The starting design was an 83-residue minibinder that lay with one strand paired against a strand of its target, ferrous iron transport protein A from the TACK group. All structures and changes in binding described here were computed, and none was checked by experiment.

Target: MGRRQHKGVRRHHRRRIDNAVPLTSISEGEKATVVCAIGGRGLVRRLAEMGLTPGTKIKVLRKGILGGPVEIEVRGVSLALGHGVASKVFVKTRNAAEANE

Starting design: MKAKVYVNDEPVEVSYEGDESLSLPVPFDEDDYIEIYIPEIGKTFLFDHDDIGRTLELHGVRIIIRKDKNGKIYINIFDDEEQ

Folding the sequences together gives this model.
Amino acid sequence: MGRRQHKGVRRHHRRRIDNAVPLTSISEGEKATVVCAIGGRGLVRRLAEMGLTPGTKIKVLRKGILGGPVEIEVRGVSLALGHGVASKVFVKTRNAAEANE
Amino acid sequence: MKAKVYVNDEPVEVSYEGDESLSLPVPFDEDDYIEIYIPEIGKTFLFDHDDIGRTLELHGVRIIIRKDKNGKIYINIFDDEEQ
């Protein structure tokens, strides 16, 4: 009776986040490209209205102390994202695909 | 410190409880988000349910989002600096 864990057939993988990192892992001053945002429909829509859509370039302006907000610049406007929100915005760094490390 | 608060894109009338505490008149569920605009520093903050209980500090402002045992949401906004 404990077979509820195998729901893998619903994974369409149109959105592969395996190669992306949470915004919270990006250092101050670094630039990144948005891959996706995960969350409630309203939050995702609001982020998209502010420019956080796939392919958009952003820059991390500031990060708060441990578990604090992440402030970004997107399309010339600054926005502070709480840690919860920022941890669900997935991005790729510039040249990450060509890193030799 | 004055703040404009929105829950899921809807402005809400917050109740001030003391100098630094606001309460939300509406529920805040797992899929909801809070937007706070602080005109004095010109900054917009976005928080979701996972931010409850965190201390969110930036630009000399500390924001704490709390939930009491009855599920009511309180927001504390502390202004440690004026810049």

Binder T44 and L46 made backbone hydrogen bonds to target A80, and L46 also to target G82. Around this pairing, binder Y33 and E35 met the helix bearing target R46, while binder D48 and D50 formed salt bridges with target K88.

The first mutant, E35K/F45L, changed a glutamate paired with target R46 and a phenylalanine resting on target A80. Predicted binding was weaker. Binder L45 still reached target A80, but K35 put a positive charge beside the arginine, a likely penalty even though binder D9 took over the salt bridge.

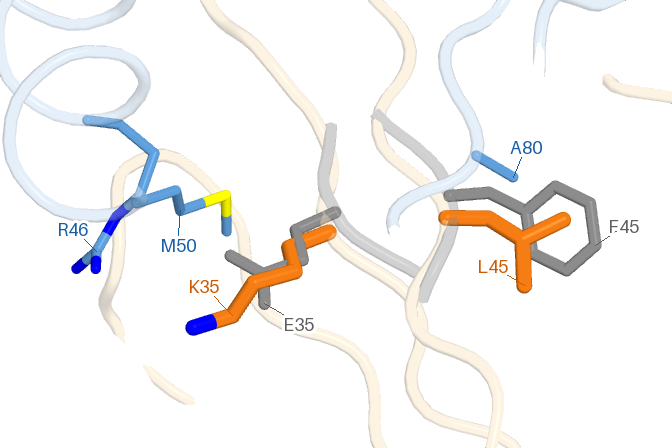
E35K/F45L near target R46, M50 and A80, with old side chains gray, new ones orange and target residues blue. Here and below, any dashes link polar atoms that lie close in one sampled model; only those that persist from model to model count as bonds in the text.

D51I/R54M replaced an aspartate hydrogen-bonded to the backbone of target H83 and G84, and an arginine lying against that histidine. It ranked worse. Binder I51 found no steady partner, M54 moved to target G82, and binder D50 lost its salt bridge, so lost polar contacts probably contributed.

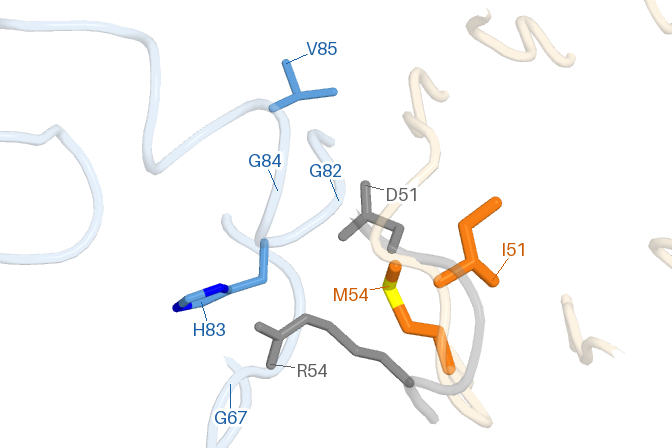
D51I/R54M with target G67 and G82 through V85.

K43L/D51L removed the same aspartate and a lysine that bonded with target E71 and S78. The pair was predicted to strengthen binding and became the running best. Both leucines only grazed the target, but the binder shifted, bringing its F45 against target P69 and L81 and its L46 against target L47. This nonpolar packing may have outweighed the lost polar bonds.

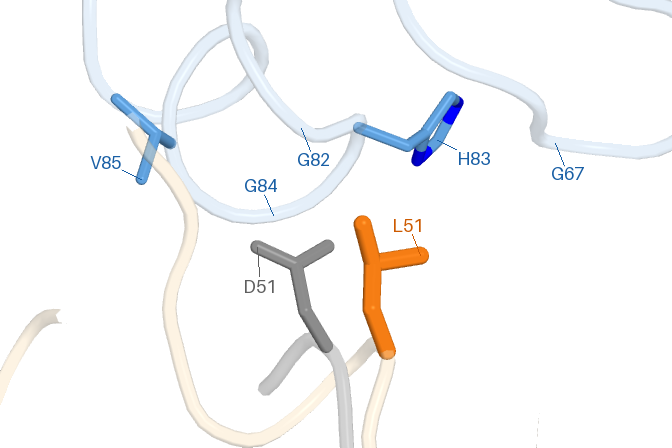
D51L beside target G67 and G82 through V85.

On that background, Y33H/F45L altered a tyrosine covering target G42, L43 and R46, and the phenylalanine now touching target P69, A80 and L81. The mutant ranked far worse. It docked differently, with H33 at target P54 and L45 at target C36 and I38, suggesting that the smaller side chains no longer held the original site.

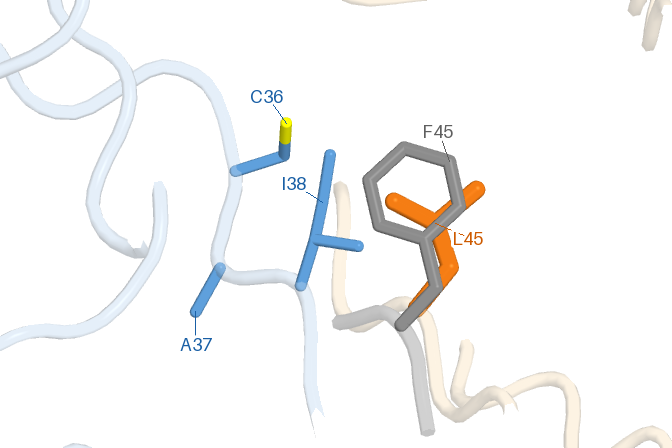
F45L near target C36, A37 and I38, with the running best overlaid on the mutant's pose.

E13A/Y33F changed a glutamate with no steady target contact and took the hydroxyl off that same tyrosine. Predicted binding was essentially unchanged, and the mutations were not kept. F33 covered the same target residues, so the ring seemed to matter more than its hydroxyl.

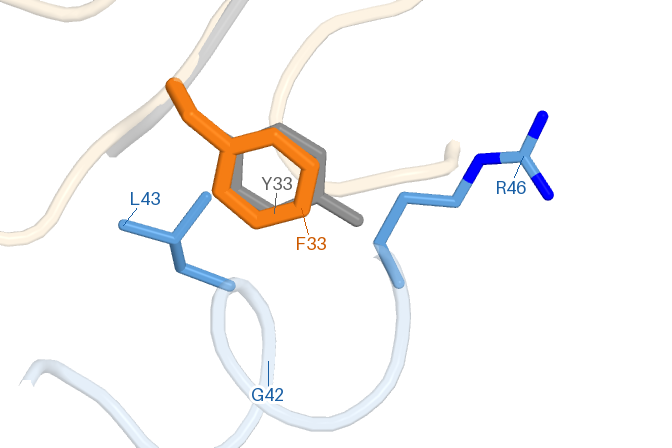
Y33F against target G42, L43 and R46.

F45Y/D48E modified the ring on target P69, A80 and L81 and lengthened the acid paired with target K88. This mutant was inferior by the score. E48 kept the salt bridge, but Y45 retained only target A80. A hydroxyl may have suited that nonpolar patch poorly, though neither mutation was tested alone.

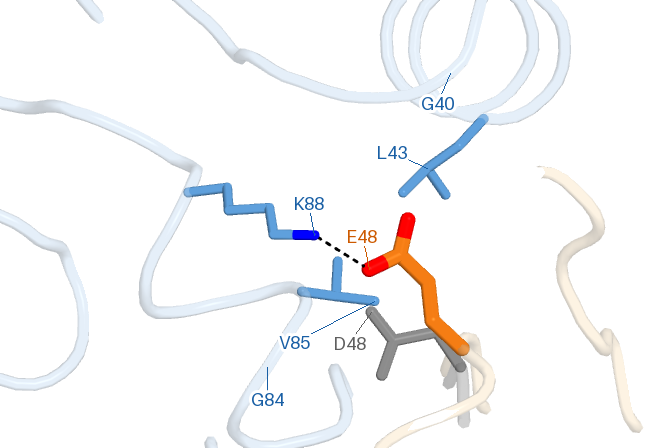
D48E among target G40, L43, G84, V85 and K88.

P11D/N76Y changed a loop proline and a strand asparagine, neither in steady contact with the target. It was predicted to weaken binding. The new residues also stayed out of the interface, while binder L46 lost touch with target L47. The contacts offered no direct explanation.

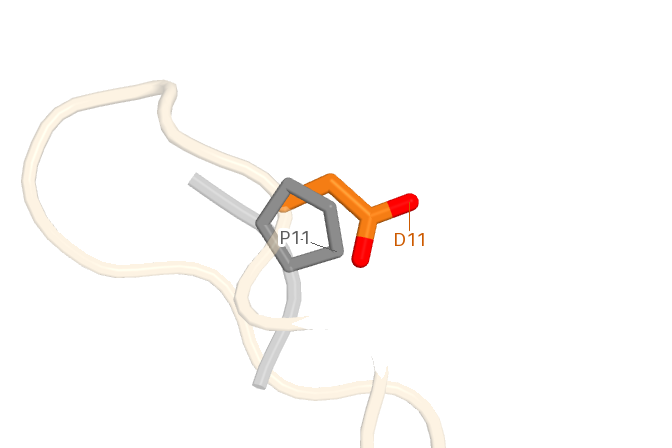
P11D, with no target residue near enough to draw.

In F47V/D50S, the old phenylalanine had brushed target G82 and V85, and the aspartate had rested on target G84. Predicted binding was far weaker, and the binder could not be placed reliably. The ring may have supported the binder's pairing strand more than its light contacts implied, although the serine could also have been responsible.

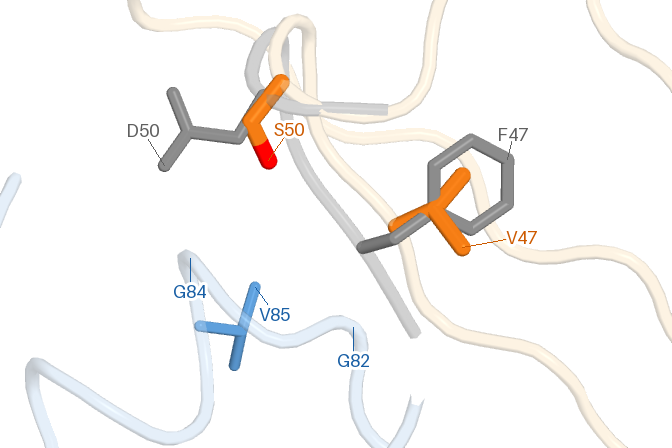
F47V/D50S overlaid on the running best's pose, near target G82, G84 and V85.

F45H/L46R replaced the ring on target P69, A80 and L81 and a leucine nestled among target L43, R46, L47, M50 and L81. It ranked far worse, with no dependable model of the complex. Both mutations brought polar groups to a largely nonpolar surface, and the arginine probably also faced repulsion from target R46.

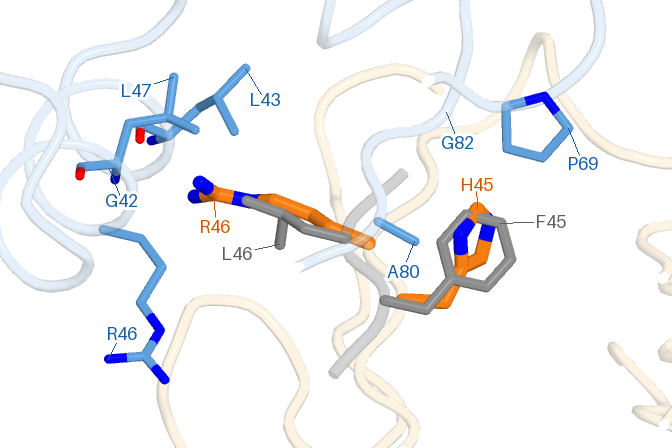
F45H/L46R overlaid on the running best's pose, near target L43, R46, L47, P69 and A80.

Y33W/E35K enlarged the ring on the target helix and reversed the charge paired with target R46. Predicted binding was weaker. W33 kept the tyrosine's contacts, while K35 again sat beside the arginine. Both mutants carrying E35K had lost ground, making repulsion the likelier cause.

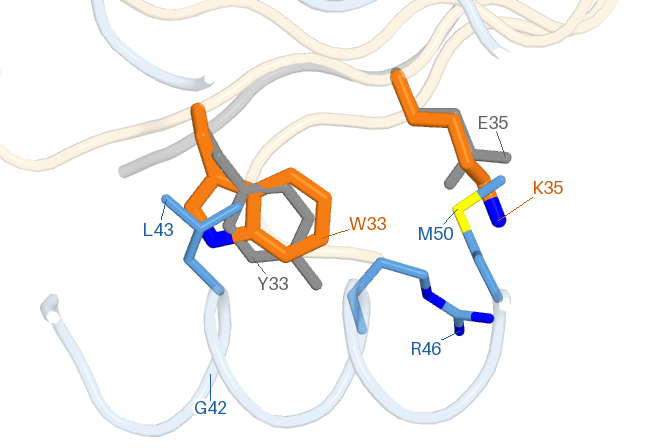
Y33W/E35K with target G42, L43, R46 and M50.

L46W/L58H exchanged the leucine between the target's helix and strand and another lying on target P69. The result was far inferior by the score, and no trustworthy binding position emerged. Tryptophan was plausibly too bulky for that space, though the histidine may have contributed.

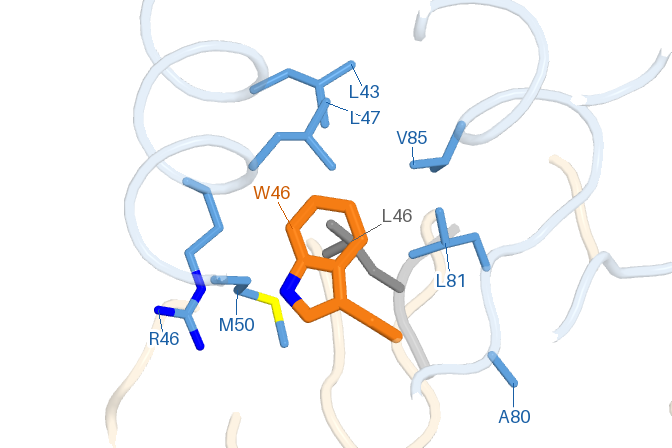
L46W among target L43, R46, L47, M50, A80, L81 and V85.

L43P/D50T changed a binder leucine that skimmed target A80 and the aspartate on target G84. It ranked far worse. P43 touched target S78 and T50 hydrogen-bonded to the backbone of target G84, but binder F45 lost target P69 and L81. Proline restricts the backbone and lacks an amide hydrogen, so it may have distorted the pairing strand.

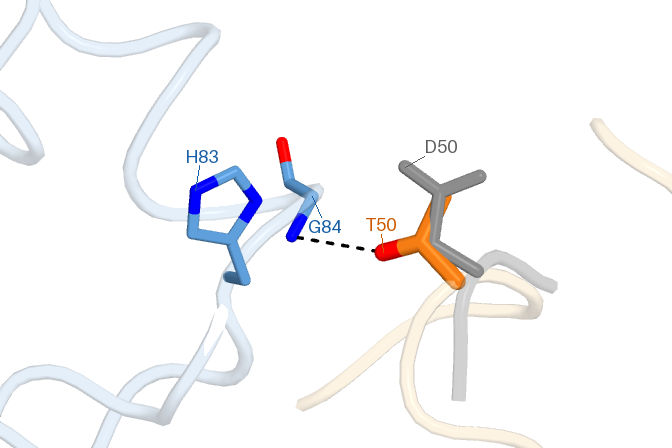
D50T beside target H83 and G84.

Y33F/F45W varied the ring on the target helix and the ring on target P69, A80 and L81. It was predicted to weaken binding greatly. F33 kept its contacts, whereas W45 held only target A80. Since Y33F had been tolerated alongside E13A, a poor fit of the larger tryptophan was the probable cause.

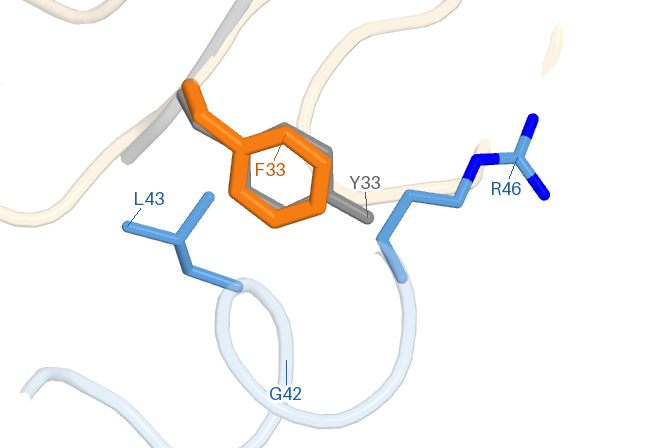
Y33F with target G42, L43 and R46.

L51D/K67Q returned a leucine that grazed target G67 and G82 to aspartate, and replaced a binder lysine with no steady target contact. Predicted binding was stronger, and this became the running best. D51 regained its hydrogen bonds to the backbone of target H83 and G84, and binder L43 settled onto target S78, L79 and A80, although binder F45 and L46 each shed some packing. Aspartate suits the exposed backbone amides at the start of a helix, which likely helped, but a role for K67Q could not be excluded.

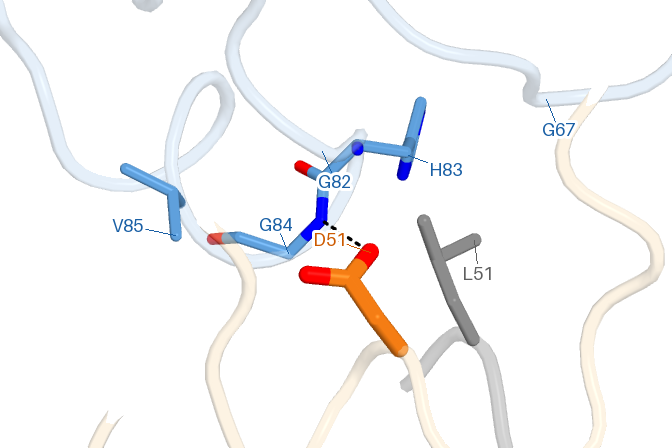
L51D near target G67 and G82 through V85.

From there, D9K/Y33F changed an aspartate now paired with target R45 and the tyrosine on the same target helix. It ranked worse. K9 formed a salt bridge with target E49 and touched target R46, while F33 packed as the tyrosine had. The new charge pair apparently did not repay placing a lysine near the target's arginines.

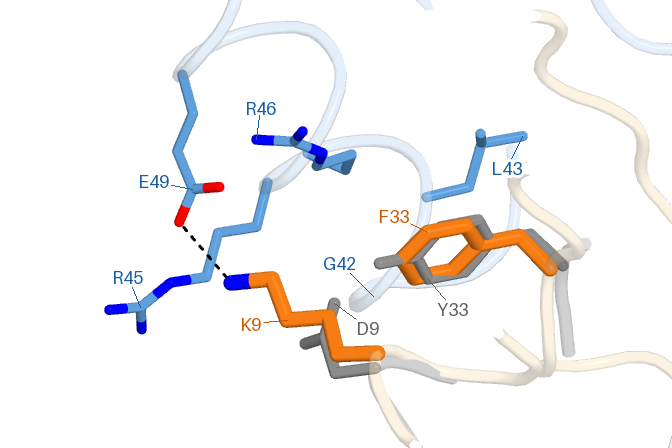
D9K/Y33F with target G42, L43, R45, R46 and E49.

E20D/E57R shortened a glutamate outside the interface and reversed the charge of one that lightly touched target G64 and P69. Predicted binding was far weaker. D20 made no steady contact and R57 only brushed target P69, while binder H59 lost its packing against target R62 and binder D9 came near the like-charged target E49. Extra positive charge may have been unwelcome on this arginine-rich target, but the contacts did not explain so large a drop.

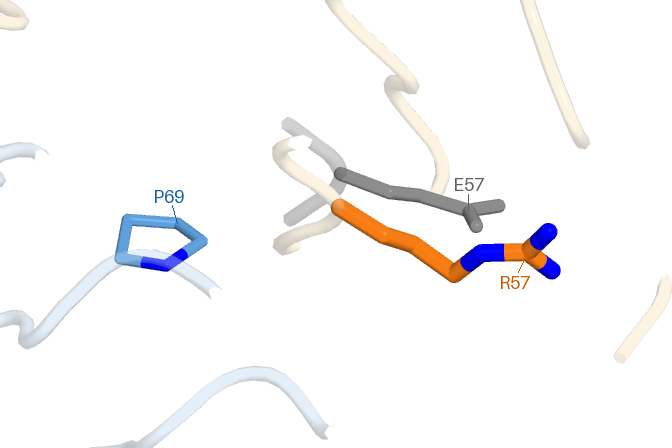
E57R beside target P69.

The best design overall came from the L51D/K67Q mutant and differed from the start only by K43L/K67Q. It ranked far better than the start, with a confidently modelled interface. K43L, the only one of these at the interface, was the likelier source of the gain, although it was never tested alone.

Final design: MKAKVYVNDEPVEVSYEGDESLSLPVPFDEDDYIEIYIPEIGLTFLFDHDDIGRTLELHGVRIIIRQDKNGKIYINIFDDEEQ

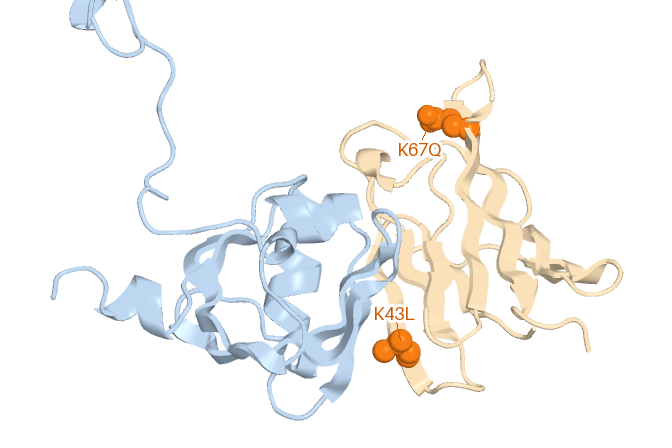
The whole final complex, with the target pale blue, the binder pale orange and the K43L/K67Q side chains as orange spheres.

The predictions favored a binder strand paired with the backbone of target A80 and G82, carrying leucine at 43, phenylalanine at 45 and leucine at 46, with T44 and F47 retained. At binder position 33, they favored tyrosine against the target helix, with phenylalanine tolerated in one mutant. Around this core they preferred acids: binder D9 and E35 for target R45 and R46, binder D48 and D50 for target K88, and binder D51 for the backbone of target H83 and G84. With the caution that every mutation was tested in a pair, they argued against positive charge at binder 9, 35 or 57, proline in the pairing strand, a smaller, larger or more polar replacement for binder F45, and a bulky or charged replacement for binder L46.